# Reworking a minibinder against an AIG2 family protein

The surface in question is a largely helical patch on an AIG2 family protein from *Paraburkholderia silvatlantica*, with charged side chains scattered among nonpolar ones and loops at its edges. A 73-residue minibinder covers it with two helices and an N-terminal loop. All structures and binding outcomes here are computer predictions, not measurements.

Target sequence: MDSSSEFSYFAYGSNMSVRRLVARLPSARVVTTGFVTGYKLAFDKLSKKDGSGKCDCEHTGNGGDRVYGVIFSVVRGERQALDTFEGAGKGYEPLSVRVETATGGVYALTYVATKKQPGLQPYHWYKQHVLVGAREANLPDDYVRAIEAVVSIDDPDSARTETELRAYSAI

Starting binder: QDYSDLSDDEFAELLEERYEKVKEKFEEASKEPDTPANRVKREIYKHAAEMAKDELEAYRRKIRRKRRRRRRQ

In silico complex, binder last:
Amino acid sequence: MDSSSEFSYFAYGSNMSVRRLVARLPSARVVTTGFVTGYKLAFDKLSKKDGSGKCDCEHTGNGGDRVYGVIFSVVRGERQALDTFEGAGKGYEPLSVRVETATGGVYALTYVATKKQPGLQPYHWYKQHVLVGAREANLPDDYVRAIEAVVSIDDPDSARTETELRAYSAI
Amino acid sequence: QDYSDLSDDEFAELLEERYEKVKEKFEEASKEPDTPANRVKREIYKHAAEMAKDELEAYRRKIRRKRRRRRRQ
């Protein structure tokens, strides 16, 4: 396939933050928002890098469960970079999902956790990336409040916290 | 299935390429008329470039430490 063609990517975690995603995938642009039914947002993905909980789109099969997110357009030539940054094969796997949008269903690539553990908590800086993205996308208020209510913890690596949050100093 | 198995050097090159491309996007945005929408666009790419630079430099530091430890083994 033509490497200049584009694909749809559904981000539901820290990659909903446009500046964060563009830093890694310069071709990324917002298309729309939507949700996947039968899934629940969880912070149950074990980060091998730092031991904290990262976002997961957990399949429940319950029609009342939804994960909201952003559909980005990305050029095909950036697919390998996306797989690398998402940790495909290293705790996440790619999945095609049907995203419900205001104009109908759209199939998009997303990533679901394969390395899961109950009881994990995200670091404050990671939760902030998720919240910035959710607020930028104007996701439903009750959904955003549910994310705000997730307990987050201090990262013992304070330099990493400073680096991760630098771009949000005016927030 | 072609999941990423990039070497340390290949991943550093990926980060370098992303940083250079984001800087290019910022330069392009900086040539656009000074409207409120274009200011937002410029700020997004400016912050994205800072994040990309921070990530690249952190990774380079990590790899230098890793290589020093191996040579001292």
């Amino acid at each position: 396939m033509d490497s200049s063609s584009e694909f749809s990517y559904f981000a539901y975690g820290s990659n909903m933050s446009v500046r964060r995603l563009v830093a890694r995938l310069p071709s990324a642009r917002v298309v729309t928002t939507g949700f996947v039914t039968g899934y629940k947002l969880a912070f149950d993905k074990l980060s091998k890098k730092d031991g904290s909980g990262k976002c997961d789109c957990e399949h429940t099969g319950n029609g009342g469960d939804r994960v909201y997110g952003v559909i980005f357009s990305v050029v095909r030539g950036e697919r390998q970079a996306l797989d690398t940054f998402e940790g495909a094969g290293k705790g996440y796997e790619p999945l095609s999902v049907r995203v419900e949008t205001a104009t109908g269903g759209v199939y998009a690539l997303t990533y679901v956790a394969t390395k899961k553990q109950p009881g994990l908590q995200p670091y404050h800086w990671y939760k902030q990336h998720v919240l910035v993205g959710a607020r930028e996308a104007n996701l439903p208020d009750d959904y955003v409040r549910a994310i705000e209510a997730v307990v987050s913890i201090d990262d013992p690596d304070s330099a990493r916290t400073e680096t991760e949050l630098r771009a949000y100093s005016a927030i | 299935q072609d999941y990423s198995d990039l070497s340390d050097d290949e991943f550093a090159e990926l980060l370098e390429e992303r940083y250079e491309k984001v800087k290019e996007k910022f330069e392009e945005a900086s040539k656009e008329p000074d409207t409120p929408a274009n200011r937002v666009k410029r700020e997004i790419y400016k912050h994205a470039a800072e994040m990309a630079k921070d990530e690249l430099e952190a990774y380079r530091r990590k790899i230098r430490r890793k290589r020093r430890r191996r040579r001292r083994q």

Each candidate is built from the best design so far and compared with it. Changes are always to the binder.

## M51F + E55D

Would I regret ordering M51F + E55D?

Result: Probably; predicted binding gets much worse.

In the binder's second helix, Met51 lies against the target's Arg19, Arg20 and Ala167. Phe keeps these contacts and reaches the target's His129, while Asp55 retains the salt bridge to its Arg24. The contacts leave the loss unexplained, though a rigid ring or a shorter acid might strain the fit.

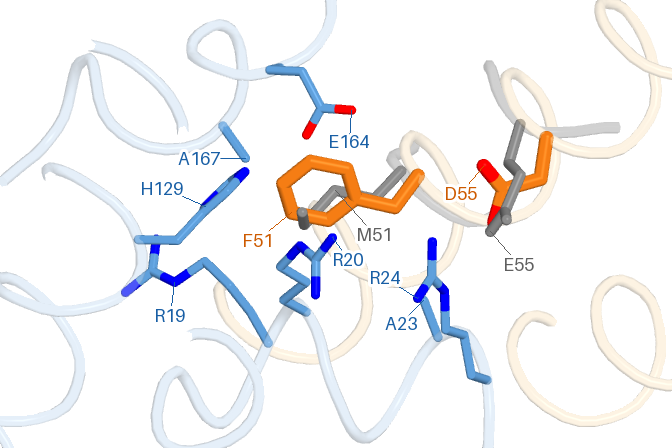
M51F + E55D near the target's Arg19, Arg20, Arg24 and His129, with old side chains gray, new ones orange and target residues blue. Throughout, dashed lines are the polar contacts of just the one model drawn; the text goes by what most predictions agree on, which may be fewer bonds.

## Y3F + D5G + L6A + E55Q

Does Y3F + D5G + L6A + E55Q gain or lose affinity?

Result: It loses predicted affinity.

In the binder's loop, Phe3 gives up Tyr3's packing on the target's Ala88, Gly89 and Pro94, and positions 5 and 6 lose their faint contacts. Neutral Gln55 cannot form the salt bridge to the target's Arg24, one plausible cost among several.

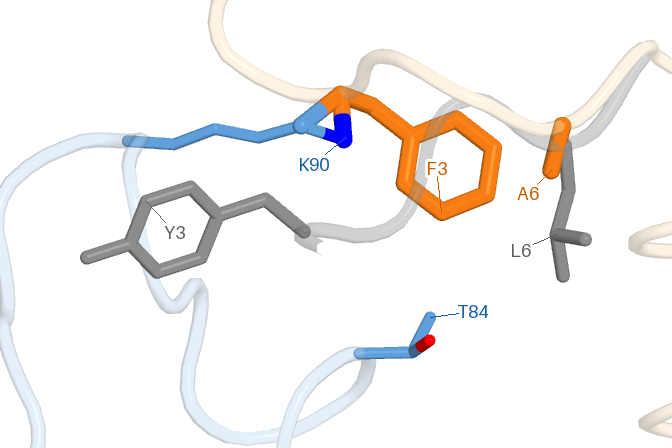
Y3F and L6A near the target's Thr84 and Lys90, with the old binder laid onto the new pose.

## M51T + D54N

May I ask whether M51T + D54N weakens the binder's hold?

Result: Yes, the predicted hold is greatly reduced.

The model finds no reliable placement for this candidate. Thr is much shorter than Met, and Asn lacks the charge that pairs the binder's Asp54 with the target's Arg166. Either could undermine the second helix's grip.

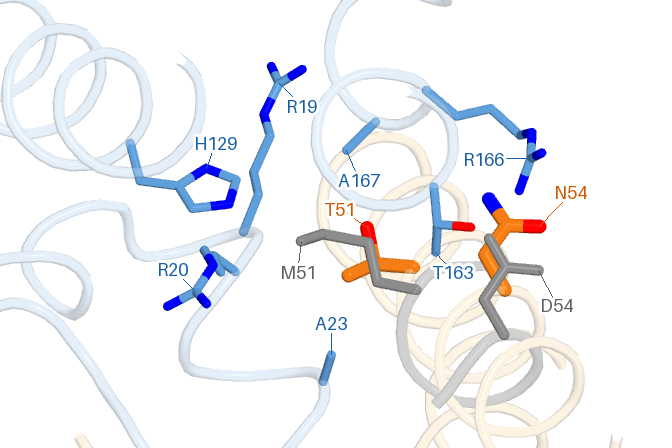
M51T + D54N with the target's Arg19, Arg20, Arg166 and Ala167.

## L15Y + R18Q

Is L15Y + R18Q an order I'd come to regret?

Result: Probably; binding is predicted to worsen.

In the first helix, Tyr15 keeps Leu15's contact with the target's Phe85 and hydrogen-bonds to its Arg24. Gln18 hydrogen-bonds to the target's Glu78 and Arg24 backbone, but loses Arg18's packing on Pro26 and Phe85. The binder shifts and its Glu55 salt bridge disappears, which may outweigh the new bonds.

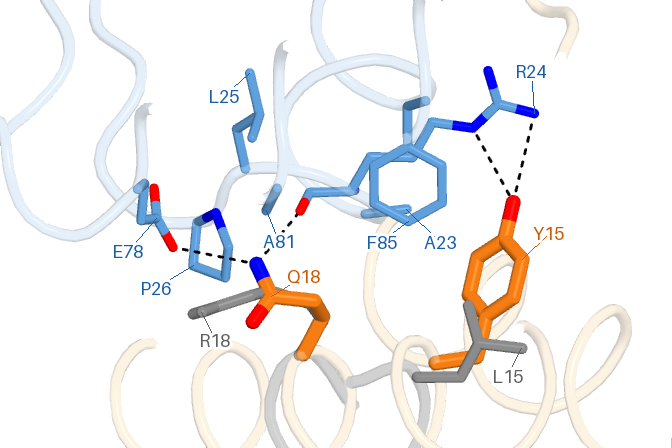
L15Y + R18Q among the target's Arg24, Pro26, Glu78 and Phe85.

## Y3F + M51I

Can you tell me whether Y3F + M51I gains or loses affinity?

Result: Neither; predicted affinity is about the same.

Phe3 moves to the target's Asp83. Ile51 still lies on the target's Arg19 and Ala167, exchanging Arg20 for Ala23. Another nonpolar side chain can apparently stand in for Met here.

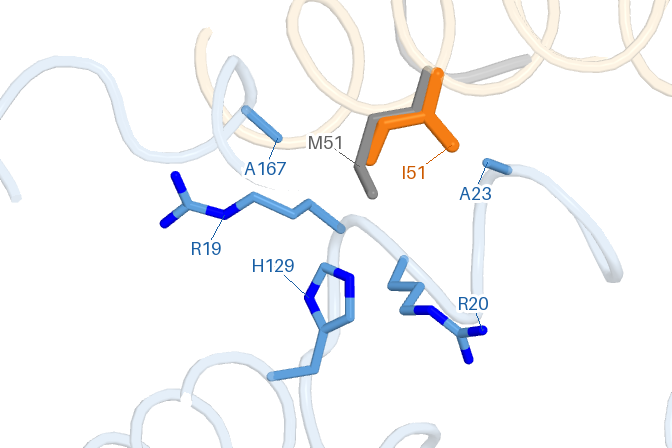
M51I beside the target's Arg19, Arg20, Ala23 and Ala167.

## D5E + F11Y + K21R + M51A

Does D5E + F11Y + K21R + M51A loosen the hold on the target?

Result: No, the modelled hold is essentially unaffected.

The binder, however, sits differently. Tyr11 loses Phe11's packing on the target's Thr84 and Phe85, and Glu5 has no lasting partner. Arg21 leaves the target's Pro26 to pair with its Asp157, and Ala51 meets its Lys49. This says little about what the original arrangement tolerates.

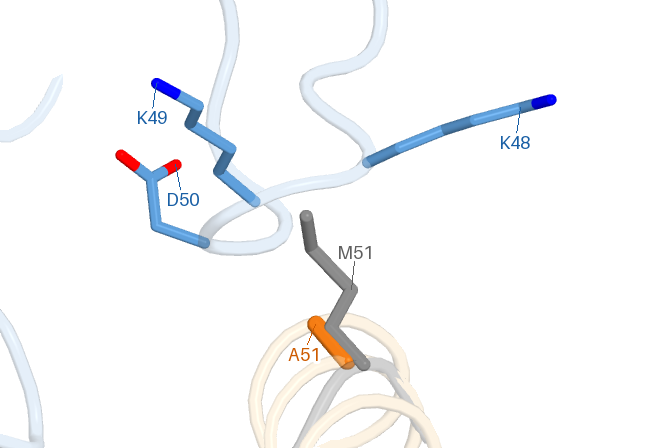
M51A near the target's Lys48, Lys49 and Asp50, with the old binder laid onto the new pose.

## Y3L + Y45Q

Binding-wise, would I be sorry to order Y3L + Y45Q?

Result: Probably; predicted binding falls sharply.

No dependable complex emerges. The changes remove aromatic rings from the loop and from the second helix, where Tyr45 covers the target's Val22. Polar Gln may be a poor cover for valine, though its effect is not isolated.

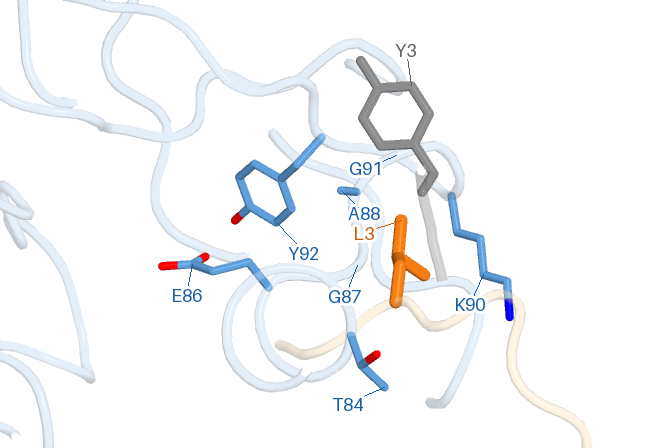
Y3L near the target's Thr84, Ala88 and Lys90, with the variant laid onto the earlier design's pose.

## L14I + D54N

Which way does affinity move with L14I + D54N?

Result: Far downward, in the prediction.

The binder's position becomes uncertain. Its Leu14 had rested on the target's Ala81, Thr84 and Phe85, and Ile, which branches nearer the backbone, may fit less well. D54N has now appeared in both this large loss and an earlier one, casting suspicion on the missing charge opposite the target's Arg166.

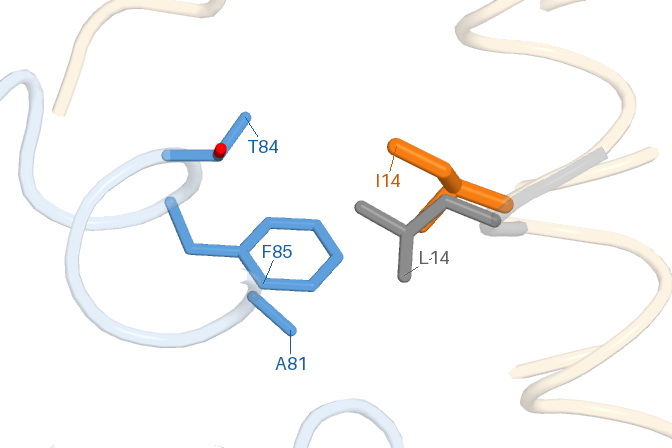
L14I beside the target's Ala81, Thr84 and Phe85.

## S4L + A52Y

If you don't mind my asking, does S4L + A52Y reduce the hold?

Result: Yes, the computed hold is far weaker.

The model cannot settle on a placement. Both changes enlarge small residues: Ser4 touches the target's Thr84, and Ala52 meets its Ala23. Contact between alanines suggests closely spaced helices, with little room for a Tyr ring.

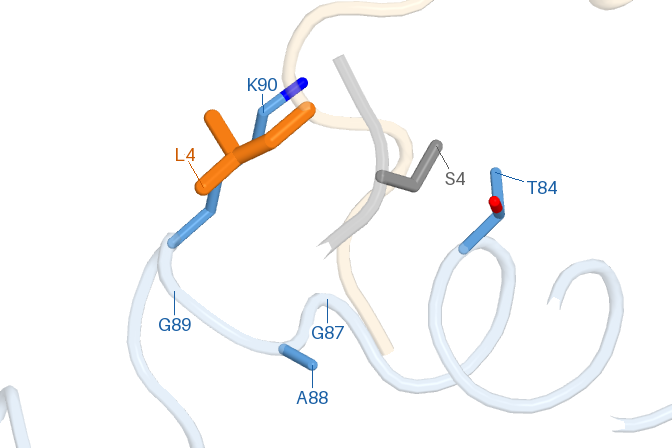
S4L near the target's Thr84, Ala88 and Lys90, with the variant laid onto the earlier design's pose.

## I44L + A48S

Is I44L + A48S something I'd regret ordering?

Result: No, predicted binding improves greatly.

In the second helix, Ile44 only grazes the target's Val18 and Arg19, whereas Leu settles against both. Ser48 keeps Ala48's contacts with the target's Val22 and Ala23 and adds a hydrogen bond to its Arg19 backbone. Better-placed nonpolar bulk and a compact hydroxyl could both help, despite His47 losing its hydrogen bond to that arginine. The binder's Ser4 also gains a backbone hydrogen bond to the target's Lys90.

Both changes carry forward into the new best design so far.

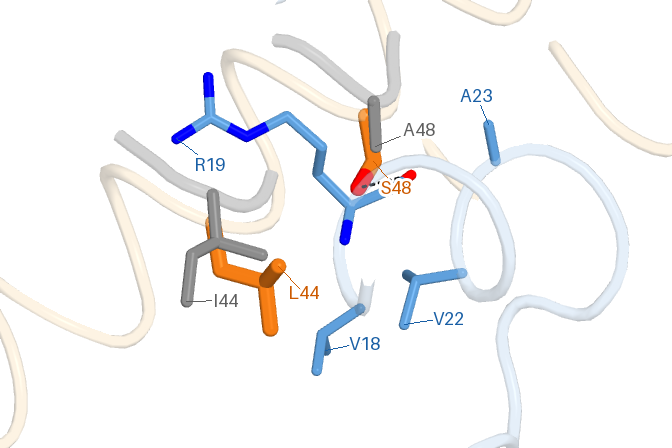
I44L + A48S against the target's Val18, Arg19, Val22 and Ala23.

## Y3G + E13A

Does Y3G + E13A raise or lower affinity?

Result: Neither; the predicted affinity hardly moves.

Tyr3, which now lies on the target's Gln80, Ala81 and Thr84, becomes a Gly that just brushes its Lys90. Position 13 makes no lasting contact either way. The loop's ring seems dispensable.

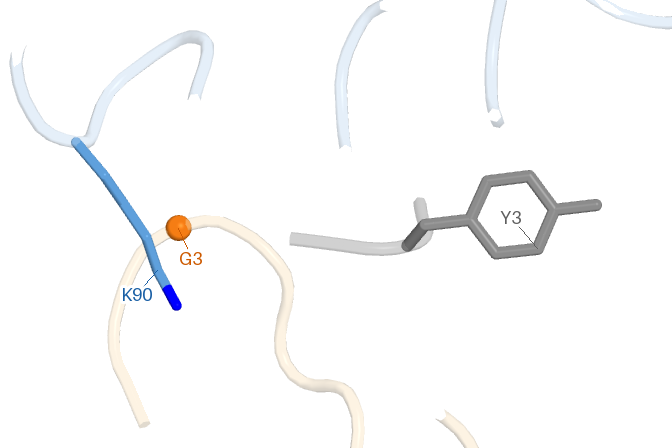
Y3G near the target's Lys90, with the old binder laid onto the new pose.

## L14Y + L15P + Y45F + D54F

Might L14Y + L15P + Y45F + D54F weaken the hold?

Result: Yes, the predicted hold drops steeply.

No credible placement is found, and the possible causes are tangled. Tyr14 adds bulk by the target's Phe85, Pro15 may disrupt the first helix, Phe45 drops a hydroxyl near the target's Val22, and Phe54 cannot form the salt bridge to its Arg166.

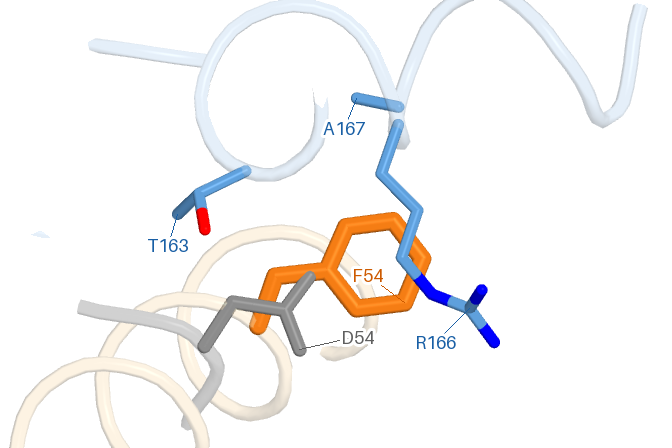
D54F beside the target's Thr163, Arg166 and Ala167.

## Q1E + Y3N + D5E + E50V

Would ordering Q1E + Y3N + D5E + E50V be a cause for regret?

Result: Not really; predicted binding is about unchanged.

The loop trades partners. Position 1 moves its backbone hydrogen bond from the target's Gln80 to Phe85, and Asn3 and Glu5 meet the target's Lys90 as Ser4 releases it. Val50 adds packing on the target's Arg166. These new contacts bring no clear net benefit.

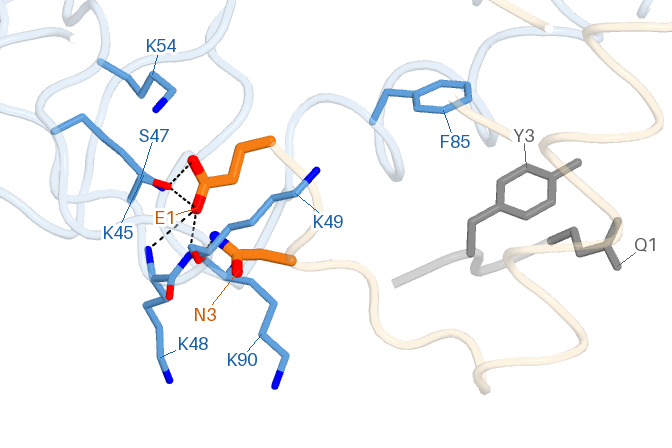
Q1E and Y3N near the target's Phe85 and Lys90, with the old binder laid onto the new pose.

## K21R + E50I + M51L + A52V

Is affinity gained or lost with K21R + E50I + M51L + A52V?

Result: A great deal of predicted affinity is lost.

Arg21 stays on the target's Pro26, Ile50 finds no steady partner, and Leu51 loses Met51's contact with the target's Arg20. Val52 still touches the target's Ala23, but the binder shifts. As with Tyr52, extra bulk may be pushing the helices apart.

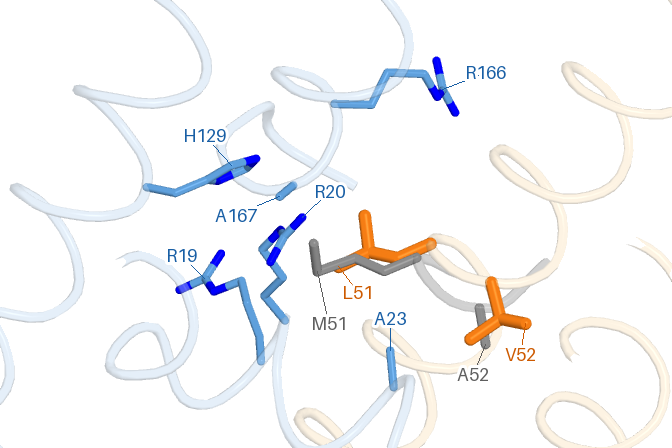
M51L and A52V near the target's Arg19, Arg20, Ala23 and Ala167.

## Q1N + F11L + K25I + A52V

May I ask if Q1N + F11L + K25I + A52V costs the binder its grip?

Result: Yes, the modelled grip is much reduced.

The binder shifts again. Asn1 trades the target's Gln80 for Glu86 and Tyr92, and Ile25 keeps Lys25's contact with its Pro26. Leu11 loses Phe11's packing on the target's Thr84 and Phe85, while Val52 scarcely reaches its Ala23. Every enlargement at position 52 has accompanied a large loss, though never as the only change.

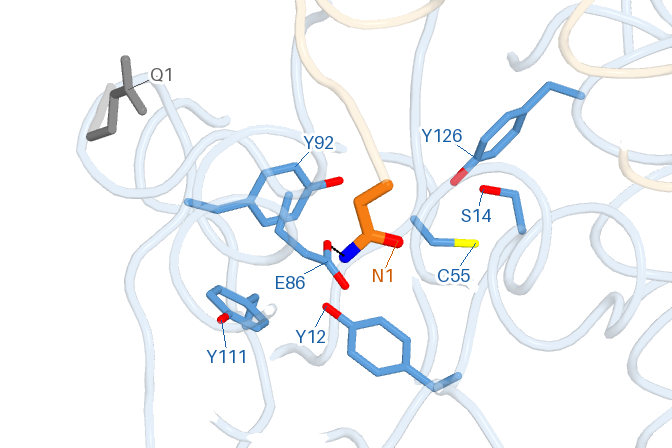
Q1N near the target's Glu86 and Tyr92, with the old binder laid onto the new pose.

## L44I + E55D

Would I wish I hadn't ordered L44I + E55D?

Result: Probably; binding is predicted to be far worse.

The model no longer places the binder reliably. Position 44 reverts to the Ile that earlier hardly reached the target's Val18 and Arg19, and the acid facing its Arg24 is shortened. Both may hurt, and E55D also featured in the first candidate's loss.

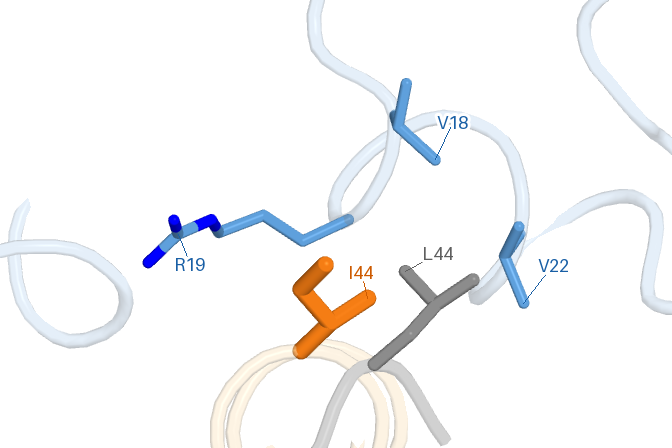
L44I beside the target's Val18, Arg19 and Val22.

## Y3W + K21A

Does the Y3W + K21A candidate gain or lose affinity?

Result: Neither; computed affinity stays roughly level.

Trp3 finds no stable partner, while Ala21 still touches the target's Pro26, so Lys21's charge looks unnecessary. At the target's Lys90, a salt bridge from the binder's Asp5 replaces Ser4's hydrogen bond.

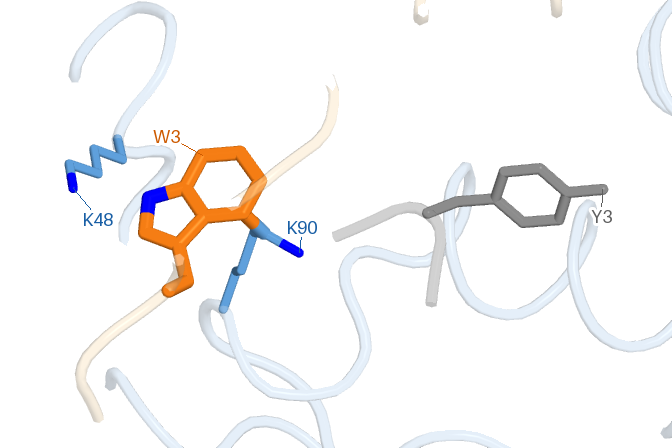
Y3W near the target's Lys48 and Lys90, with the old binder laid onto the new pose.

## S4V + K21L + R42V + H47E

Does S4V + K21L + R42V + H47E reduce how well the binder holds on?

Result: No, the predicted hold becomes firmer.

Glu47 keeps His47's packing on the target's Arg19 and adds a salt bridge to it. Leu21 offers a nonpolar face to the target's Pro26, and the binder's Arg18 gains a hydrogen bond to the target's Arg24 backbone. Val4 loses the bond to the target's Lys90, and position 42 still makes no steady contact. The new charge pair is an appealing explanation, but no candidate isolates it. All four changes are kept.

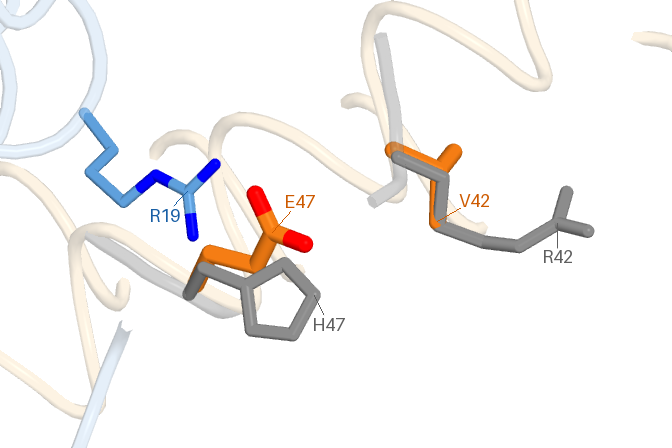
H47E and R42V with the target's Arg19.

## What this target wants

The best design overall carries S4V + K21L + R42V + I44L + H47E + A48S. Its interface is modelled with confidence, and its predicted binding is far better than the starting binder's.

Final binder: QDYVDLSDDEFAELLEERYELVKEKFEEASKEPDTPANRVKVELYKESAEMAKDELEAYRRKIRRKRRRRRRQ

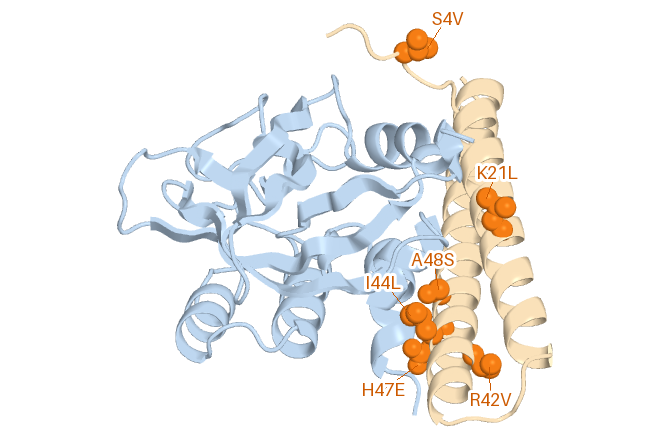
The whole final complex, with the target pale blue, the binder pale orange and side chains that differ from the start as orange spheres.

The predictions favor a second helix that fits closely against the target's Val18, Arg19, Val22 and Ala23. On the binder, that means Leu44 and Tyr45 for packing, a small hydrogen-bonding Ser48, a small Ala52, and Met or perhaps Ile at 51. They also favor acids facing the target's arginines: Glu47 for Arg19, Asp54 for Arg166 and Glu55 for Arg24.

On the binder's first helix, the favored arrangement sets Phe11, Leu14 and Leu15 against the target's Phe85, with Arg18 reaching its Arg24 and Glu78. The binder's Leu21, Val22 and Lys25 cover the target's Pro26. The N-terminal loop often changes partners and appears to matter less.

The predictions argue against enlarging the binder's position 52, neutralizing Asp54, shortening or neutralizing Glu55, and putting Pro in the first helix. Since these changes always come with others, each warning remains an inference.